Engineer: Which surface does this minibinder cover on its target, the dUTP diphosphatase from Olsenella?

Target: MRIRYVDGPRAARQHREDAGWDCKADTGGEDVTIEPGGRALIDLGFAMDVPVGHVALIVPRSGLAAKFGVTVLNSPGVIDPGYHGHVKACLVNLGDEPFVVHQGDRVAQALFVATEDVVWQLVDGFEDSERGDGGFGSTGVSRRDGRQ

Starting binder: MVEVKEKEDFYVVRLEYIKNGKRDLIVLRLKKSPNIDKEELEKKAEEFFKLFEAVPDFGDVDKIVKIANDLEEAAK

Modelled complex:
């Protein structure tokens, strides 16, 4: 998958096989302090062109959550094809100490996922399932009608 | 509080509101535009700050993100 981006720096992996692409804070060169219980929406300094059939999900970095109680409040941030604004993350400090965001700190990560093109079909009900869950409907299109 | 700092090629805009001792903050890096100068950007940021200030609590992050995105668009 090829992603065009502008402004930068764009998300980057620490290790070649990582699923997560670290996003860096763009604070304009000044520190941002997030007090306990506070939040800050931080610009991540780039915009990207996610290809049709894919999505980018902006999620927390485990190290920030484990060490400082800092996570991404709007996780997962959903970046659809055609969104060309800067990627942003709303950081929340659930820890007991002030957390300082420095310019270039890795504060979130992006996951890139292929998406399905869903075609919805209205049915009258569902067949009983092998899970034995009587909560589903008993009528509808059977799998045998759609097989083969 | 609204703060607009001018850099060589961009503005850094900070919207800061303290509610019940907790700080809500938006920090944006906005490209300079021939359509809006610093004074006009400050006026627009003050308008969006009123929307930000009116967000009822900490948990309505979708409104915070929308306010930030709308300000980014208005600054073009």
């Amino acid at each position: 998958m090829r992603i065009r981006y502008v402004d930068g720096p764009r998300a980057a992996r620490q290790h070649r096989e990582d699923a997560g692409w670290d996003c860096k804070a763009d604070t304009g060169g000044e520190d941002v302090t997030i007090e306990p219980g506070g939040r800050a929406l931080i610009d991540l300094g780039f915009a990207m062109d996610v290809p049709v059939g894919h999505v980018a999900l902006i999620v927390p970095r485990s190290g920030l959550a484990a060490k400082f109680g800092v996570t991404v409040l709007n996780s997962p941030g959903v970046i659809d094809p055609g969104y060309h604004g800067h990627v942003k993350a709303c950081l929340v400090n659930l820890g007991d100490e002030p957390f300082v965001v420095h310019q270039g700190d890795r504060v979130a990560q992006a996951l890139f996922v292929a998406t399905e093109d869903v075609v919805w079909q209205l049915v009258d009900g569902f067949e009983d399932s092998e899970r034995g869950d009587g909560g589903f409907g008993s009528t509808g299109v059977s799998r045998r009608d759609g097989r083969q | 509080m609204v703060e607009v700092k001018e850099k060589e090629d961009f503005y850094v805009v900070r919207l800061e509101y303290i509610k019940n001792g907790k700080r809500d903050l938006i920090v944006l890096r906005l490209k300079k535009s021939p359509n809006i100068d610093k004074e006009e950007l400050e006026k627009k940021a003050e308008e969006f700050f009123k929307l930000f200030e009116a967000v009822p609590d900490f948990g309505d992050v979708d409104k915070i993100v929308k306010i930030a995105n709308d300000l980014e668009e208005a600054a073009k």

Analyst: It covers an exposed strand, target Arg39 to Asp43, and the nearby loops. The binder's third strand pairs with that edge, and its second helix lies alongside. All structures and binding outcomes here are computed, not measured. Each mutant is compared with the parent, the best design so far.

Engineer: What about Lys38 to Tyr and Val65 to Phe in the binder?

Analyst: Lys38 has no stable target contact, while Val65, on the second helix, touches target Leu41. The pair is predicted to improve binding and becomes the parent. Phe65 also reaches target Asn74, Lys88, Ala89 and Cys90, plausibly filling spare room, though its effect isn't separated from Tyr38's.

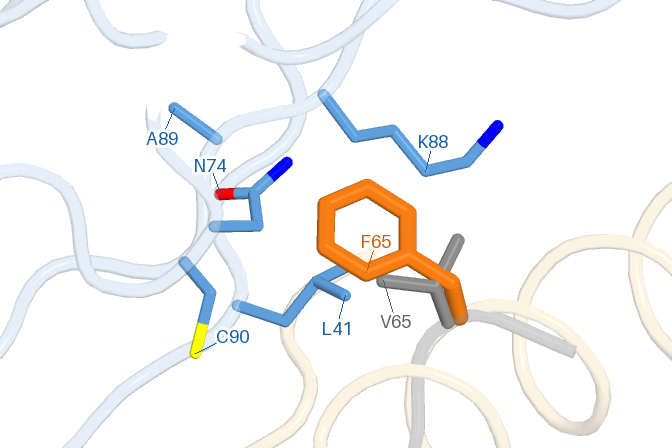
Val65 to Phe, old side chain gray and new orange, with target Leu41, Asn74, Lys88 and Cys90 in blue. These views use one predicted model apiece and draw its polar contacts as dashes; only those that persist from model to model count as bonds in the text.

Engineer: Ile26 to Val, Asp60 to Glu and Asn69 to Met?

Analyst: Ile26 touches target Leu41, Asp60 has no steady partner, and helical Asn69 hydrogen-bonds to target Tyr83 and Lys88. This is predicted to be very damaging. Met69 still touches Tyr83 but loses both bonds, a possible cause.

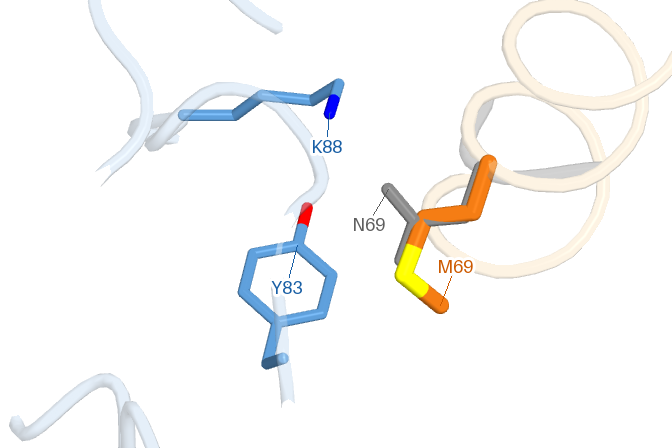
Asn69 to Met, beside target Tyr83 and Lys88.

Engineer: Arg14 to Lys with Ile36 to Val?

Analyst: Arg14, on the second strand, only grazes the target around Glu30, and loop residue Ile36 makes no lasting contact. The mutant is predicted to be tolerated, without gain, so the parent stays. Neither new residue engages the target.

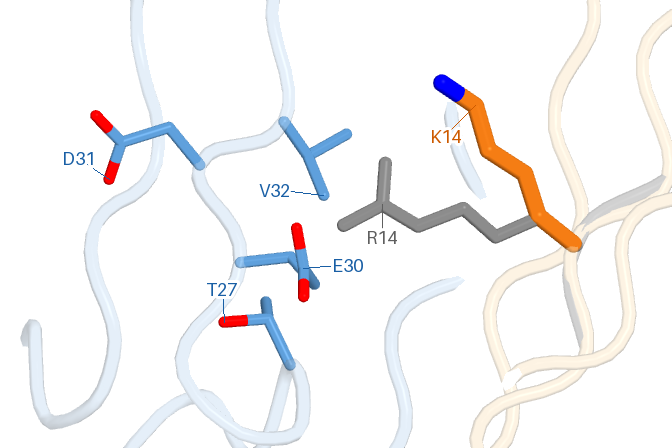
Arg14 to Lys, near target Thr27, Glu30 and Val32.

Engineer: How about Lys5 to Glu and Lys31 to Arg?

Analyst: These strand lysines form salt bridges with target Glu30 and Asp7, respectively. Predicted binding is about level, and the parent stands. Arg31 keeps its bridge, while Glu5 faces a like charge, perhaps offset by new hydrogen bonds elsewhere.

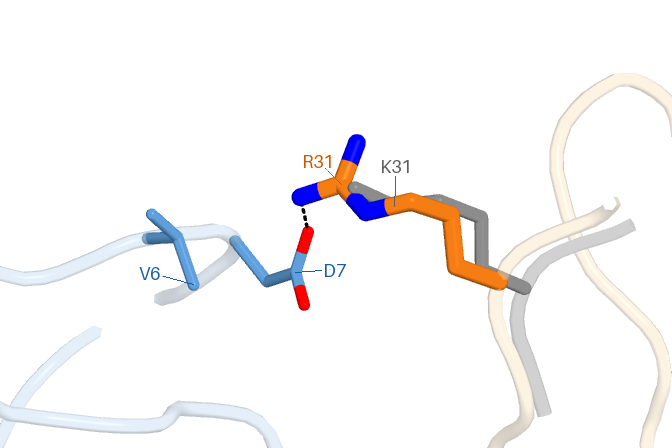
Lys31 to Arg, with target Val6 and Asp7.

Engineer: Arg29 to Asn, Asp60 to Tyr and Glu72 to Asp?

Analyst: Third-strand Arg29 bridges to target Asp26, and helical Glu72 to target Lys88; Asp60 is unpartnered. The set is predicted to impair binding severely. No reliable bound arrangement emerges, so disruption of those bridges is only a guess.

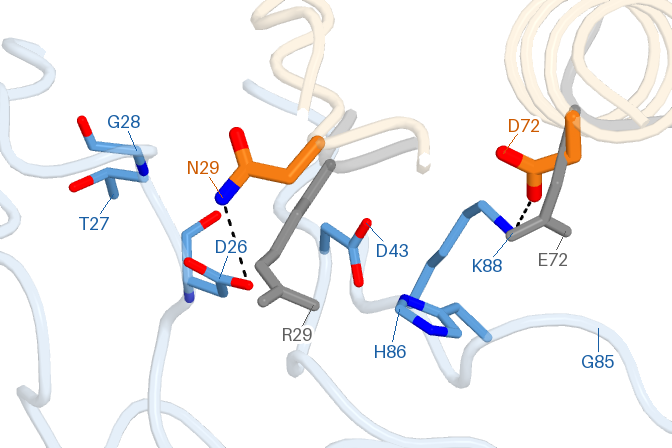
Arg29 to Asn and Glu72 to Asp, with target Asp26, Asp43 and Lys88.

Engineer: And Lys7 to Pro, Arg29 to Asp and Asn69 to Gln?

Analyst: Lys7 skims target Gly28, Arg29 pairs with target Asp26, and Asn69 bonds to target Tyr83 and Lys88. The prediction is again heavy damage, with the binder's placement uncertain. An acid facing Asp26 could be repelled.

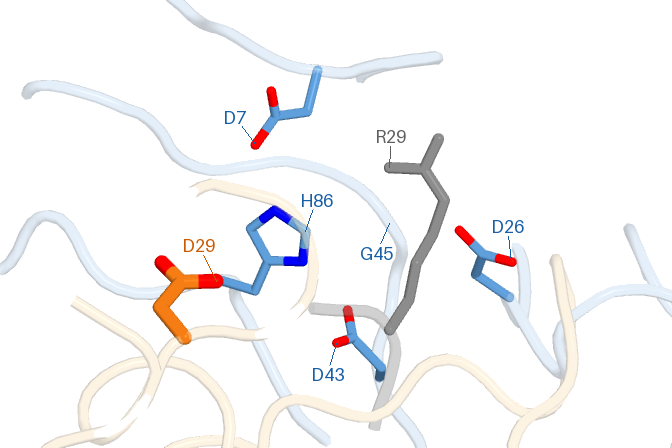
Arg29 to Asp, overlaid on the parent's pose, near target Asp26 and Asp43.

Engineer: Arg14 to Lys, Lys50 to Glu and Asn69 to Asp?

Analyst: Arg14 is peripheral, first-helix Lys50 has no steady contact, and Asn69 holds target Tyr83 and Lys88. This mutant is predicted to be advantageous, and all three replacements carry forward. Asp69 keeps the Tyr83 bond and forms a salt bridge with Lys88, which may contribute.

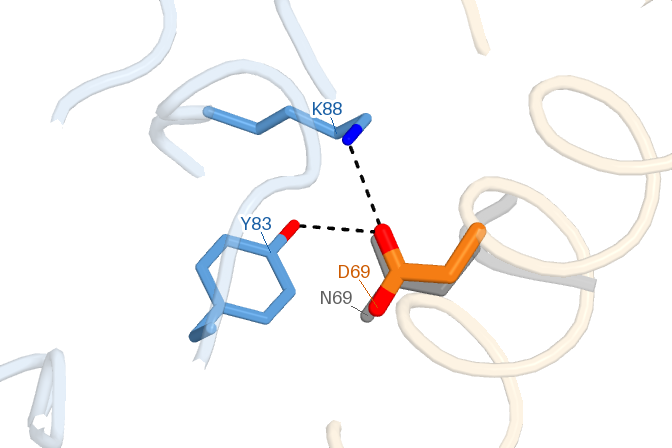
Asn69 to Asp, beside target Tyr83 and Lys88.

Engineer: What of Leu25 to Tyr and Val27 to Tyr?

Analyst: On the pairing strand, Leu25 rests against target Ala40, and Val27 against target Val32 and Ile42. Together the replacements are predicted to impair binding greatly. Backbone pairing survives, but Tyr27 loses Ile42, suggesting the rings fit poorly here.

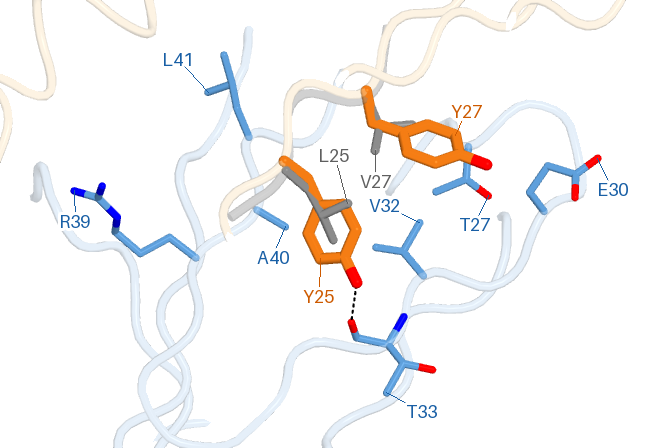
Leu25 to Tyr and Val27 to Tyr, with target Val32, Ala40 and Leu41.

Engineer: Lys31 to Gly, Phe65 to Leu and Asp69 to Ala?

Analyst: Lys31 bridges to target Asp7, Phe65 covers the patch around target Leu41, and Asp69 holds target Tyr83 and Lys88. The combination is predicted to be highly damaging. Both salt bridges vanish and Leu65 misses target Asn74 and Cys90; any of these losses could matter.

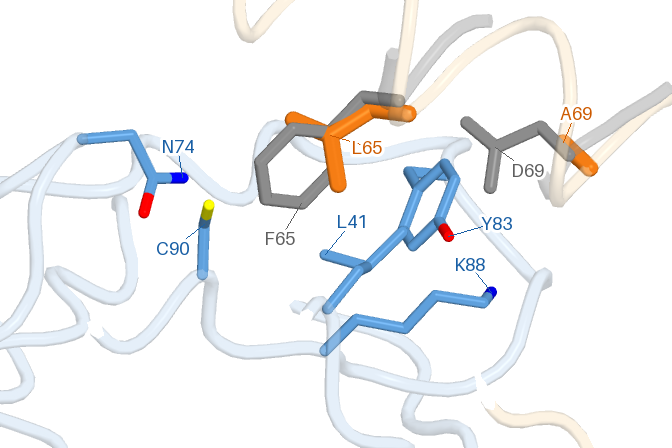
Phe65 to Leu and Asp69 to Ala, with target Leu41, Tyr83 and Lys88.

Engineer: Val12 to Leu with Asp69 to Ile?

Analyst: Second-strand Val12 touches target Gly28, while Asp69 bonds to target Tyr83 and Lys88. This is predicted to impair binding, though less drastically. Leu12 shifts to target Glu30, and Ile69 touches Tyr83 without either polar bond, a likely cost.

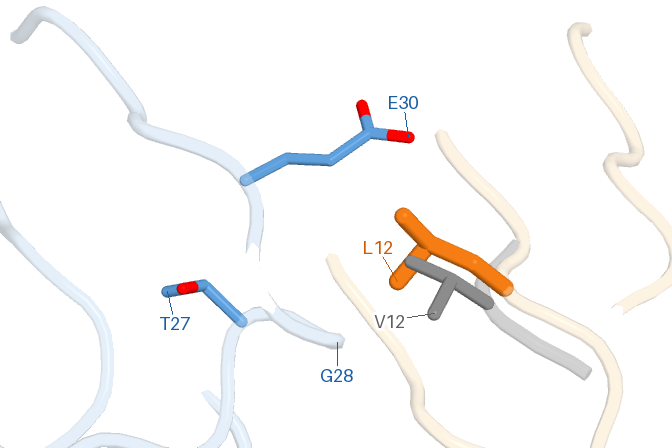
Val12 to Leu, near target Thr27, Gly28 and Glu30.

Engineer: Lys7 to Asn, Phe58 to Ile and Glu72 to Gln?

Analyst: In this parent, Lys7 bridges to target Glu30, loop residue Phe58 lies against target Arg39 and Cys90, and Glu72 bridges to target Lys88. Predicted binding is sharply impaired. Gln72 still hydrogen-bonds, but both bridges and most of position 58's packing disappear, probably adding up.

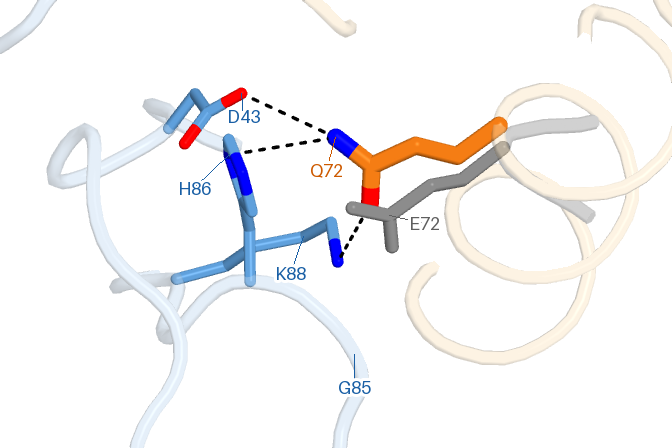
Glu72 to Gln, with target Asp43, His86 and Lys88.

Engineer: How do Arg29 to Tyr and Lys31 to Arg fare?

Analyst: The old residues pair with target Asp26 and Asp7. The mutant is predicted to be very damaging. Arg31 keeps its bridge and appears in an earlier tolerated mutant, so suspicion falls on Tyr29, which touches Asp26 without complementing its charge.

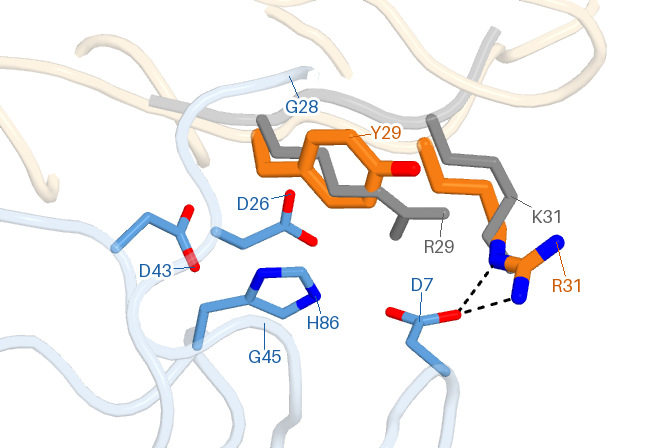
Arg29 to Tyr and Lys31 to Arg, with target Asp7, Asp26 and Asp43.

Engineer: Lys5 to Tyr, Asp24 to Gln and Glu72 to Asn?

Analyst: The originals form salt bridges with target Glu30, Arg39 and Lys88, respectively. These replacements are predicted to impair binding severely. There is no dependable pose to inspect, but removing three charge pairs is a plausible cause.

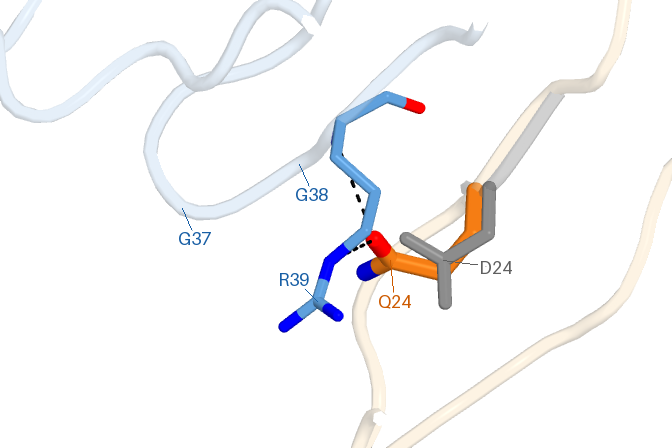
Asp24 to Gln, near target Gly37, Gly38 and Arg39.

Engineer: Lys31 to Pro, Glu40 to Asp and Gly59 to Lys?

Analyst: Lys31 pairs with target Asp7, Glu40 lacks a steady partner, and Gly59 brushes target Arg39 and Leu73. Substantial damage is predicted. The Asp7 bridge goes, as do backbone bonds to target Asp43, so proline may distort the pairing strand.

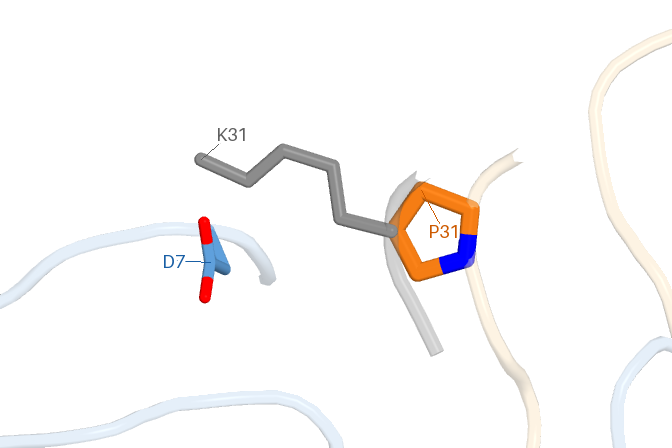
Lys31 to Pro, beside target Asp7.

Engineer: What about Phe10 to Trp and Ala68 to Val?

Analyst: Second-strand Phe10 touches target Gly28, and helical Ala68 touches target Lys88. The pair is predicted to be strongly damaging. Trp10 moves to target Asp7 and His86, while several contacts with target Arg39 are lost, as if added bulk displaces the binder.

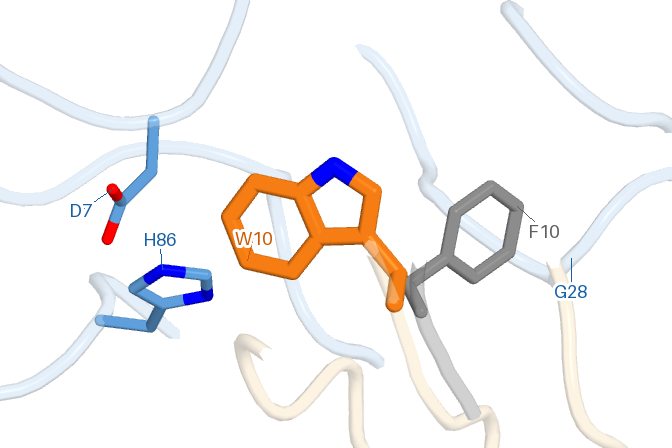
Phe10 to Trp, with target Asp7, Gly28 and His86.

Engineer: Lys7 to His, Arg23 to Glu and Leu25 to Asp?

Analyst: Lys7 and Arg23 bridge to target Glu30 and Glu35, and Leu25 meets target Ala40. This is predicted to impair binding greatly. Asp25 stays paired, but both bridges and position 23's backbone bonds go. Added acids probably suit this acidic flank poorly.

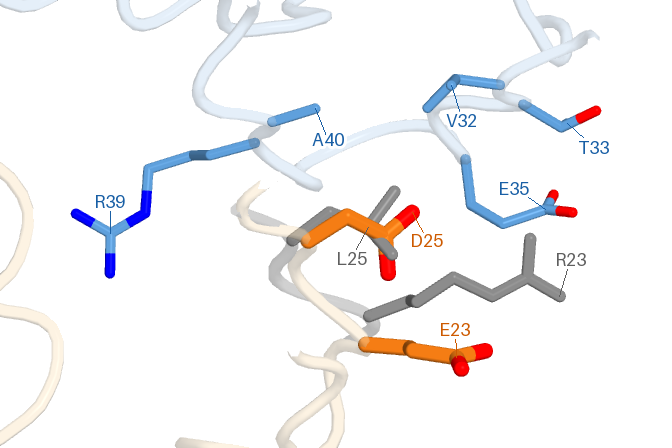
Arg23 to Glu and Leu25 to Asp, with target Glu35, Arg39 and Ala40.

Engineer: Tyr17 to Arg with Asp69 to Asn?

Analyst: Second-strand Tyr17 has no stable contact, and Asp69 holds target Tyr83 and Lys88. The mutant is predicted to improve binding and becomes the parent. Asn69 hydrogen-bonds to both partners, and Phe58 gains target Ala40. Yet a salt bridge is lost and Arg17 nears the like-charged target Arg39, so the contacts don't readily explain the gain.

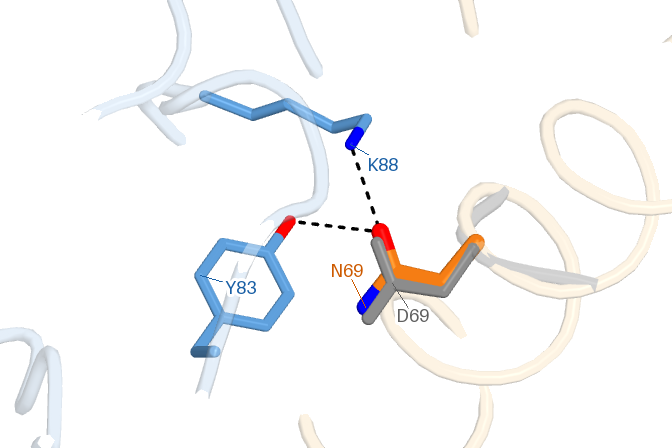
Asp69 to Asn, beside target Tyr83 and Lys88.

Engineer: Leu28 to Asn, Gly59 to Ser and Asp62 to Pro?

Analyst: Third-strand Leu28 leans on target Lys88, Gly59 grazes the target, and Asp62 has no steady partner. The set is predicted to be severely damaging. Asn28 hardly reaches Lys88, and Pro62 might also disturb the second helix.

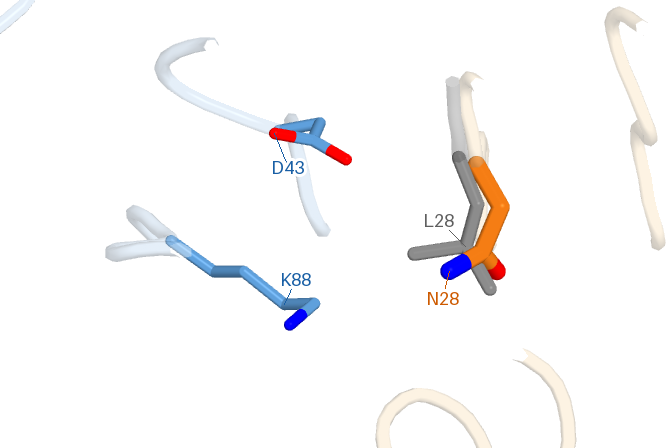
Leu28 to Asn, near target Asp43 and Lys88.

Engineer: Which design comes out best?

Analyst: The current parent, with Arg14 to Lys, Tyr17 to Arg, Lys38 to Tyr, Lys50 to Glu and Val65 to Phe, and with Asn69 restored. Its interface is confidently modelled, and its predicted binding is far better than the starting binder's.

Final binder: MVEVKEKEDFYVVKLERIKNGKRDLIVLRLKKSPNIDYEELEKKAEEFFELFEAVPDFGDVDKIFKIANDLEEAAK

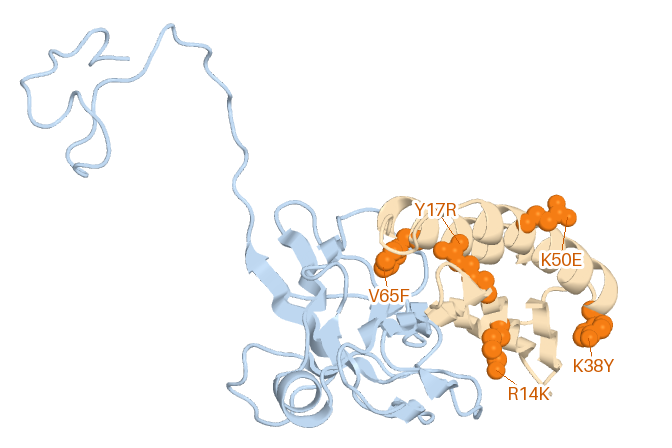
The final complex, target pale blue and binder pale orange, with side chains that differ from the start as orange spheres.

Engineer: So what does this target want from a binder?

Analyst: The predictions favor a strand whose backbone, at binder positions 23 to 29, pairs with target Arg39, Leu41 and Asp43, carrying aliphatic side chains at 25 to 28. Beside it, they favor phenylalanines at binder 58 and 65 around target Cys90, and Asn or Asp at binder 69 to bond with target Tyr83 and Lys88. Complementary charges surround this core: binder Arg23, Arg29 and a basic residue at 31 face target Glu35, Asp26 and Asp7, while binder Asp24 and Glu72 face target Arg39 and Lys88.

Because the replacements come in groups, each position's role is an inference. On that footing, the predictions favor keeping those charges and avoiding proline or bulky rings in the pairing strand, nonpolar residues at binder 69, and extra bulk at binder 10 and 68 together.